# Designing a nanobody against the Raly RRM domain

The target is the RNA recognition motif (RRM) of the human RNA-binding protein Raly. The site lies across the face of its β-sheet and the adjoining loops, and the binder is a 124-residue nanobody.

Target sequence: SRVFIGNLNTALVKKSDVETIFSKYGRVAGCSVHKGYAFVQYSNERHARAAVLGENGRVLAGQTLDINMAGE

Starting nanobody: QVQLQESGGGLVQPGSSLRLSCAASGFTFSDHTMHWVRQAPGKGPEWVSSISSDGGTANYATSVKGRFSISRDNPSKTLYLQMNSLRPEDSAVYYCARPSYEYGDLDPDEGFYRGQGTQVTVSS

In silico complex, binder last:
């Protein structure tokens, strides 16, 4: 139930921004932000899949997000 | 057990091309989005590119778009990165990566299954 977020503009988008955006789909159990990517963990797989469907392809801070379920 | 093995790196001049390969085993390769992540000395890891499980959709970091091309061959369980017009800032260890989706506190170093990496050095 971990979501991978690629092509993230981490110069402008901070960890708290990621947590806020992804809380719309369920309780965020964990979040890490790196250069160009992030992971968000939900306790519920259904919420993780909803986040992928809802946010993949969104333009955030000028970059189109590449979001998928981490692993299978 | 997930295993990934990168190869194809080297020392090249600016403007050169390299093709990286990654041999995968221990999981159903064709079921997974695959990624390239790179890490320069003294810096954190940086996402480079991804390719969907069937190879139909590829995405790139803005810093490499138009220069790098990701591909995969599912029958041979191999991931590739064609790197053209290489620049000194592309110098890094390149990792073939599959995100780990199950477990643990989110640690910068624990987000991926990855191999040993292959060194790419671009220097005049």
């Amino acid at each position: 139930s971990r979501v991978f977020i690629g092509n993230l503009n981490t110069a402008l988008v901070k960890k708290s921004d990621v947590e806020t955006i992804f809380s719309k789909y369920g309780r965020v159990a964990g979040c890490s932000v790196h250069k160009g990517y992030a992971f968000v963990q939900y306790s519920n797989e259904r919420h993780a899949r909803a986040a992928v469907l809802g946010e993949n392809g969104r333009v955030l801070a000028g970059q189109t997000l590449d979001i998928n379920m981490a692993g299978e | 057990q997930v295993q990934l093995q990168e190869s194809g790196g080297g020392l090249v001049q600016p403007g050169s091309s390299l093709r990286l390969s990654c041999a995968a085993s221990g999981f159903t390769f064709s079921d997974h989005t695959m990624h390239w992540v790179r890490q320069a000395p003294g810096k954190g890891p940086e996402w480079v590119s991804s390719i969907s499980s069937d190879g139909g959709t590829a995405n790139y970091a803005t810093s490499v778009k138009g220069r790098f091309s990701i591909s995969r061959d599912n029958p041979s369980k191999t991931l590739y990165l064609q790197m053209n017009s290489l620049r000194p800032e592309d110098s890094a260890v390149y990792y073939c990566a599959r995100p780990s989706y199950e477990y643990g506190d989110l640690d910068p170093d624990e987000g991926f299954y990855r191999g040993q990496g292959t060194q790419v050095t671009v220097s005049s």

Numbering is sequential along each chain, not by an antibody scheme, and residues belong to the nanobody unless marked as Raly's. At the start, framework W47 and CDR3 residues P99 and F112 cover an aromatic patch formed by Raly's F4, Y37 and F39. In CDR1, H35 also rests on Raly's F4, while S50 and N59 in CDR2 hydrogen-bond to Raly's D66.

All structures and binding outcomes here are computer predictions, not measurements. Each mutant is built on, and compared with, the best design so far: the incumbent.

1. Y101S is predicted to improve binding over the starting design. The CDR3 tyrosine lies against Raly's A70 and G71, whereas serine only brushes them. Nearby Y103 gains contact with Raly's G30, although P99 leaves Raly's F4 and P108 leaves its H34. Removing the ring may let the loop settle differently. This mutant becomes the incumbent.

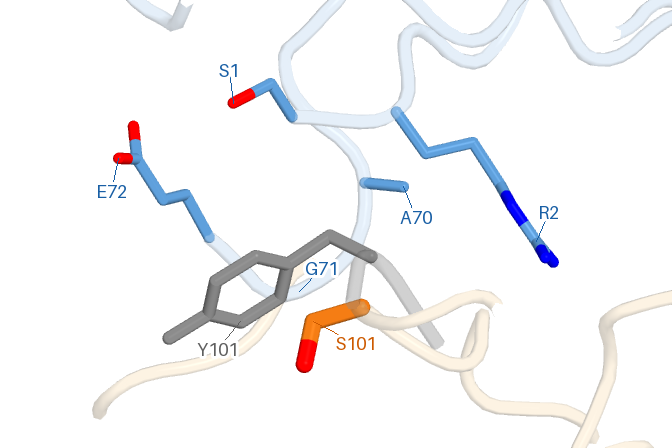
Y101S beside Raly's S1, R2, A70, G71 and E72, with the old side chain gray, the new one orange and target residues blue. Throughout, dashed lines are the polar contacts of just the one model drawn; the discussion ignores those that don't recur across predictions.

2. Predicted binding for E110M is about level with the incumbent's. The CDR3 glutamate grazes Raly's H34 and F39, while methionine makes a backbone hydrogen bond to Raly's Y37. That bond brings no clear benefit, and the substitution is not kept.

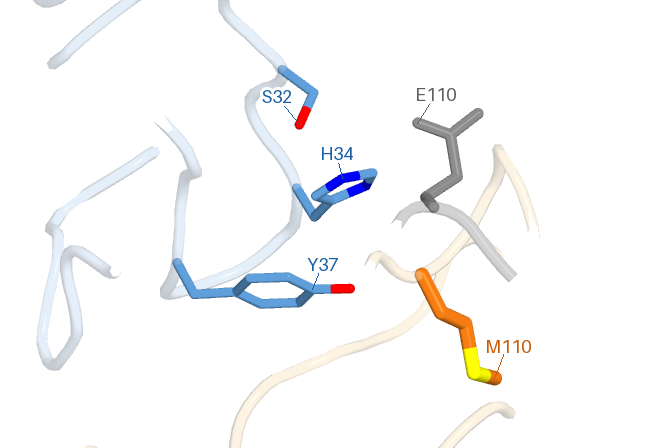
E110M near Raly's S32, H34 and Y37.

3. Y103P leaves the nanobody a roughly equal binder in the model. Tyrosine sits against Raly's R2, G30 and Q41 and hydrogen-bonds to that glycine's backbone. Proline gives up most of this, and T33 loses a hydrogen bond to Raly's E72. The contacts do not explain why this costs so little. The incumbent stays.

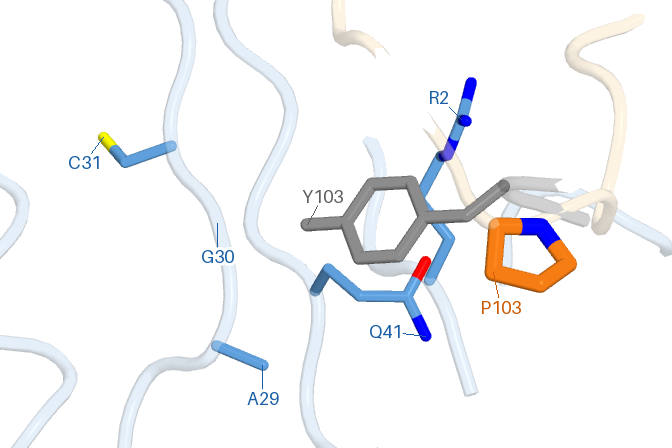
Y103P with Raly's R2, G30 and Q41.

4. With T33N/S101I/E102D, the nanobody is expected to bind less tightly. In the incumbent, T33 in CDR1 hydrogen-bonds to the backbone of Raly's E72, and S101 and E102 skim Raly's R2. The mutant cannot be placed reliably on the target, so the cause is unclear. It is dropped.

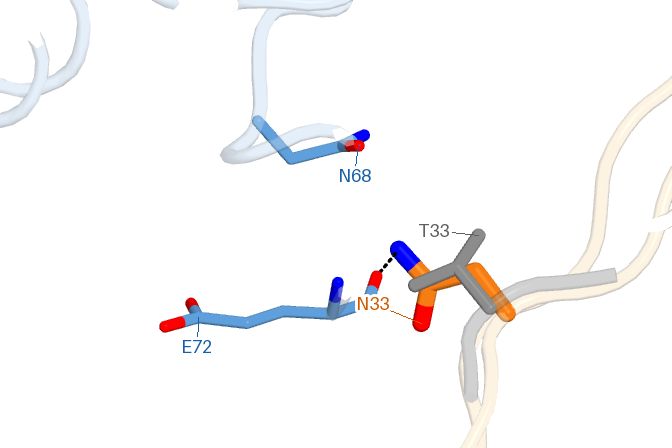
T33N beside Raly's N68 and E72.

5. Judged against the incumbent, H35V/P99W/S100D/E110S greatly diminishes predicted binding and is discarded. H35 normally meets Raly's F4, and P99 fits against its F39 and A70; the other two positions make only light contact. No dependable binding geometry emerges. Tryptophan may crowd the aromatic patch while valine covers less of it, but neither is tested alone.

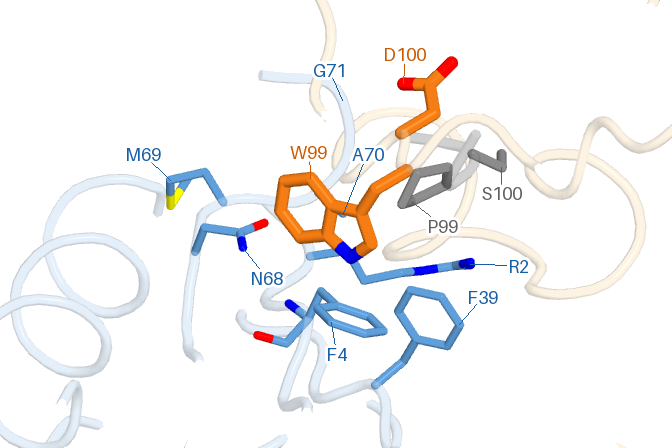
P99W and S100D laid onto the earlier design's pose, near Raly's R2, F4, F39 and A70.

6. Computed binding strength for E102D is essentially unchanged. Both acidic side chains only graze Raly's R2, which may be why shortening this one matters little. P45 loses a backbone hydrogen bond to Raly's K35 and Y103 loses its packing against Raly's G30, without evident penalty. The incumbent stands.

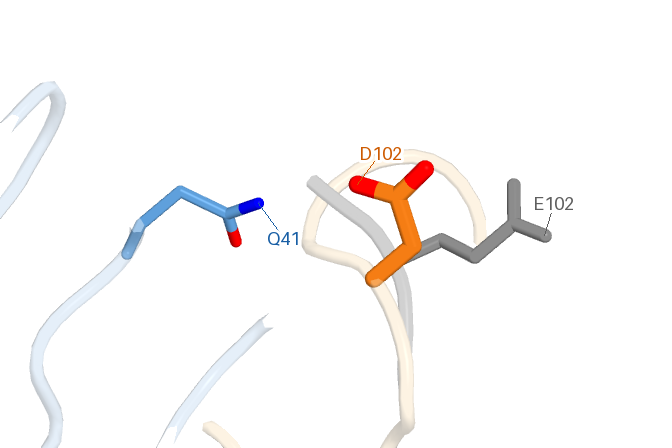
E102D with Raly's Q41.

7. S50T/Y103H/F112H makes the nanobody a much weaker predicted binder. The original residues reach different parts of the site: S50 bonds to Raly's D66, Y103 lies against its R2, G30 and Q41, and F112 spans its aromatic patch. A more polar histidine plausibly suits that patch less well, but the mutant's placement is too uncertain to say. Nothing is kept.

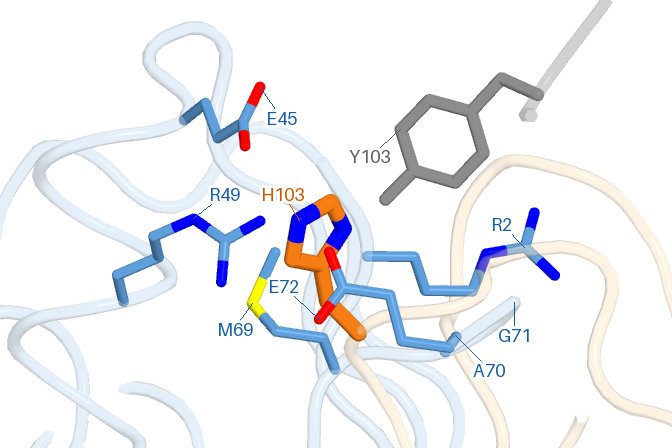
Y103H laid onto the earlier design's pose, with Raly's R2, E45, R49 and M69 through E72.

8. With N59L/S101Y/Y103F/F112Y, the nanobody is modelled to bind far less tightly. Leucine cannot reproduce asparagine's side-chain hydrogen bonding near Raly's D66, position 101 regains its less favored tyrosine, position 103 loses a hydroxyl, and position 112 brings one to the aromatic patch. Without a trustworthy pose, any of these could be responsible. The mutant is set aside.

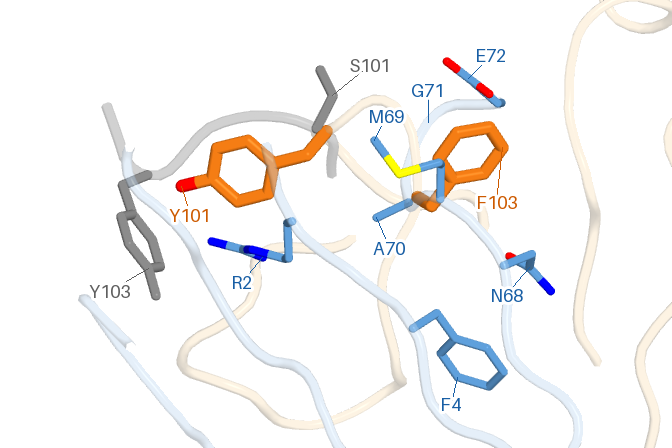
Y103F and S101Y laid onto the earlier design's pose, near Raly's R2, F4 and N68 through E72.

9. H35I/P99I/E102D/F112Y sharply reduces predicted binding and is also rejected. Again, the new contacts cannot be established. Since E102D alone is neutral, suspicion falls on replacing H35, P99 and F112, whose rings all rest on Raly's aromatic patch.

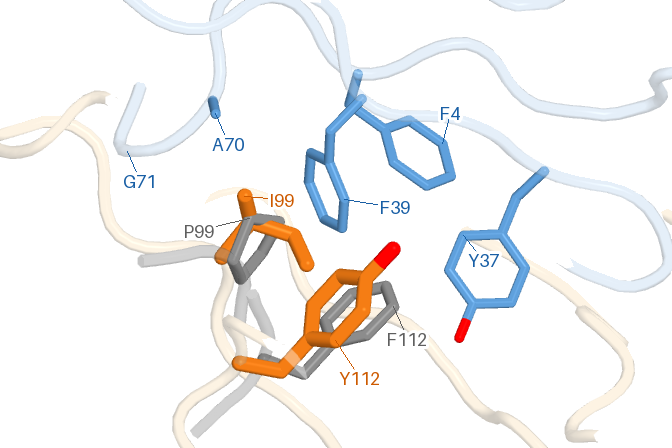
P99I and F112Y laid onto the earlier design's pose, with Raly's F4, Y37, F39 and A70.

10. Predicted binding for T33N/E102D/E110W is far stronger than the incumbent's. N33 keeps the backbone pairing with Raly's E72 and adds a hydrogen bond to its N68, a natural partner for an amide. D102 now bonds to Raly's S1, and the W110 backbone to Raly's Y37. T33N and E102D also appear in the unsuccessful mutant 4, and M110 makes the same backbone bond without gain, so the benefit may depend on the combination. All three substitutions carry forward.

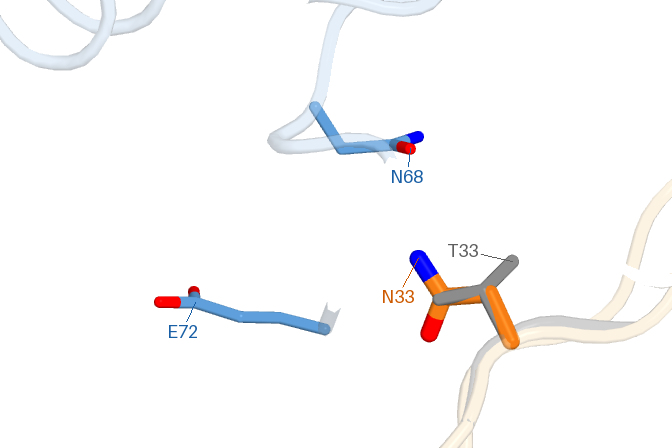
T33N with Raly's N68 and E72.

11. D54N/S101I/W110M leaves a weaker predicted binder and is not adopted. Position 54 in CDR2 has no lasting target contact before or after, position 101 still touches only lightly, and M110 retains the backbone bond to Raly's Y37. Tryptophan's bulk may help shape CDR3, though the contacts offer no clear explanation.

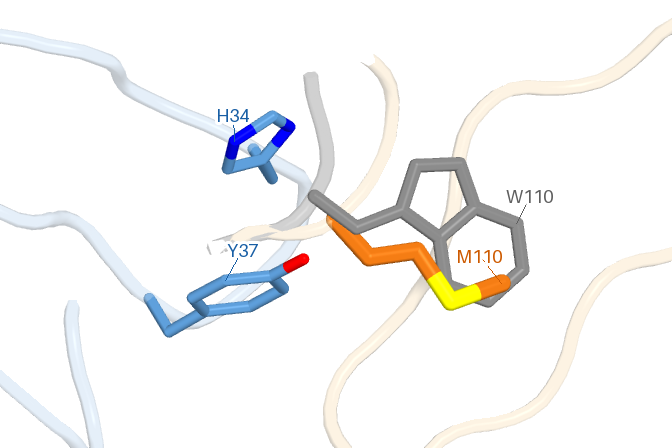
W110M beside Raly's H34 and Y37.

12. With S101I/Y103P/W110M, the nanobody is computed to bind less tightly. I101 nestles against Raly's A70 and G71, proline gives up tyrosine's contact with Raly's Q41, and M110 keeps its backbone bond. This mutant shares both S101I and W110M with the previous one, so their effects cannot be separated. The incumbent remains.

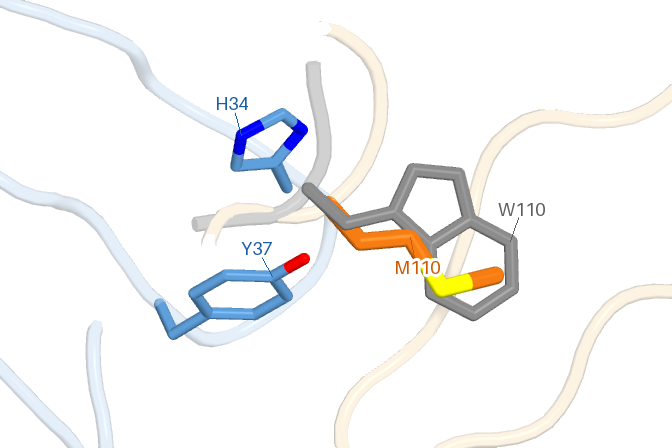
W110M with Raly's H34 and Y37.

13. Against the incumbent, D54N/A58T/S101I/P108E confers improved predicted binding. Positions 54 and 58 in CDR2 and 108 in CDR3 make no persistent target contact in either design, and I101 just brushes Raly's A70 and G71. The gain may be indirect, because L106 now settles against Raly's G30, C31 and Q41. Isoleucine is evidently acceptable at 101 here, making W110M a likelier liability in mutants 11 and 12. All four substitutions are kept.

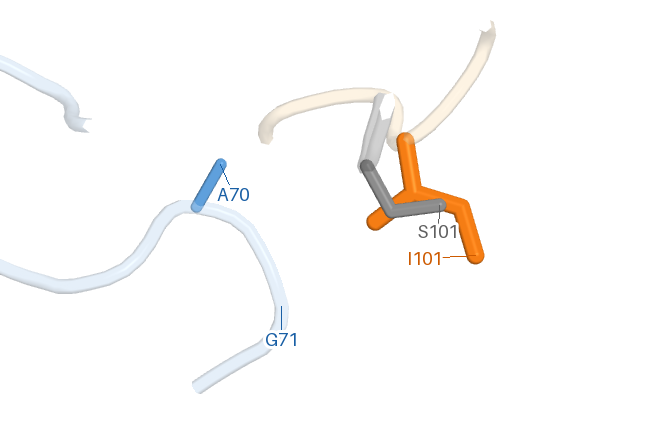
S101I beside Raly's A70 and G71.

14. Modelled binding strength for H32D is far below the incumbent's. The CDR1 histidine skims Raly's G71 and E72, while aspartate reaches only the glycine. N33 gains a hydrogen bond to Raly's E72 backbone, and W47 loses contact with Raly's G36. These shifts seem small for such a loss; repulsion between the new aspartate and Raly's E72 is a plausible cause. H32 stays.

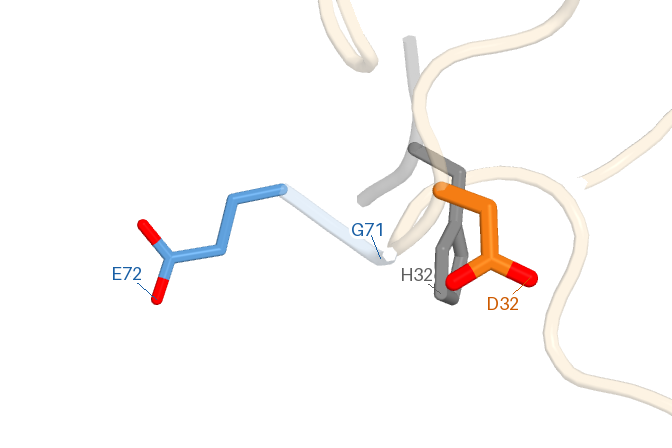
H32D near Raly's G71 and E72.

15. N33K/I101A/G111M leaves the nanobody a far weaker binder in the prediction. Yet K33 forms a salt bridge with Raly's D66 and a hydrogen bond to its N68, the A101 backbone bonds to Raly's R2, and M111 presses against Raly's R2 and F39. Lost are position 33's backbone pairing with Raly's E72 and D102's backbone bond to Raly's R2. Those bonds, or glycine's flexibility, may matter more than the added contacts. The mutant is discarded.

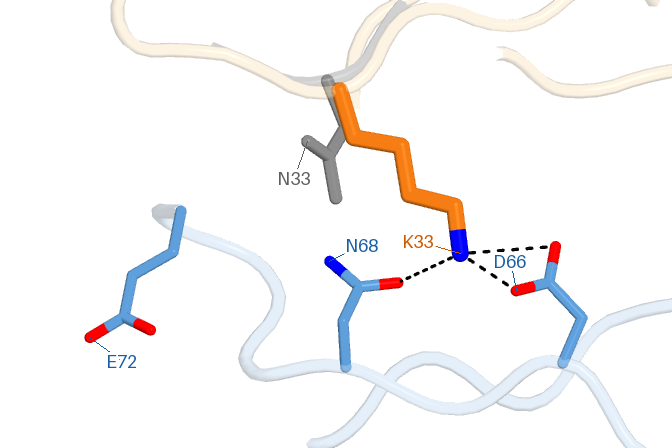
N33K with Raly's D66, N68 and E72.

16. With D31N/N33D/N59H/L106A, the nanobody is expected to bind less tightly. Position 31 still grazes Raly's E72, and H59 preserves the hydrogen bond to Raly's D66. However, D33 loses the backbone pairing with Raly's E72, alanine loses leucine's contacts with Raly's R2, G30, C31 and Q41, and D102's backbone bond disappears. Both the acid at 33 and the lost packing could contribute. The incumbent is retained.

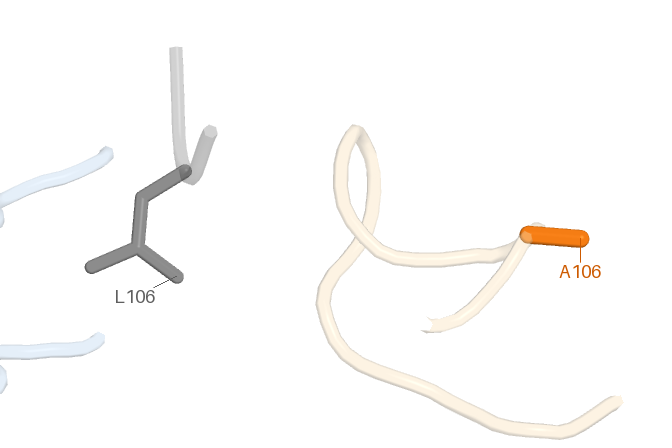
L106A, with the old binder laid onto the new pose.

The best design overall is mutant 13, which is predicted to bind far better than the starting nanobody and differs from it by T33N/D54N/A58T/Y101I/E102D/P108E/E110W.

Final sequence: QVQLQESGGGLVQPGSSLRLSCAASGFTFSDHNMHWVRQAPGKGPEWVSSISSNGGTTNYATSVKGRFSISRDNPSKTLYLQMNSLRPEDSAVYYCARPSIDYGDLDEDWGFYRGQGTQVTVSS

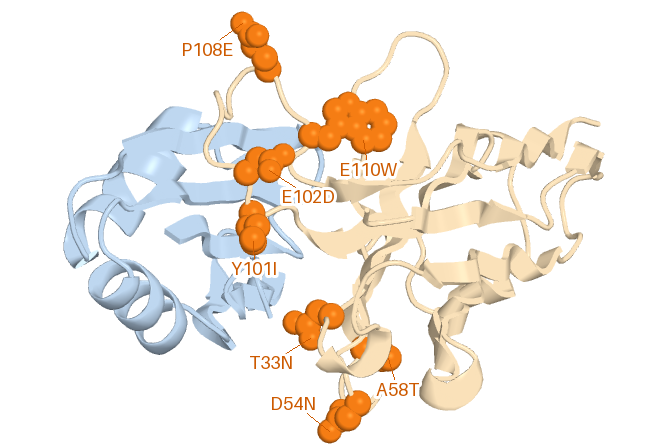
The final complex, with Raly pale blue, the nanobody pale orange and side chains that differ from the start as orange spheres.

The predictions favor a binder that covers Raly's F4, Y37 and F39 with ring-shaped side chains: H35, W47, P99 and F112. Around this core they favor hydrogen-bonding residues at 50 and 59 for Raly's D66, and a substantial hydrophobic residue at 106 against Raly's G30, C31 and Q41. The final model also has S100 and D102 bonding to Raly's R2, a salt bridge from D107 to Raly's K15, and backbone bonds from P45 and W47 to Raly's K35.

Neutral asparagine at 33 and tryptophan at 110, whose backbones bond to Raly's E72 and Y37 respectively, belong to the best combination, though most of these preferences rest on grouped substitutions or on contacts alone. The clearest things to avoid are tyrosine at 101 and aspartate at 32, beside Raly's acidic E72. The predictions also disfavor combinations that rebuild the ring-rich core or trade backbone hydrogen bonds for extra side-chain contacts.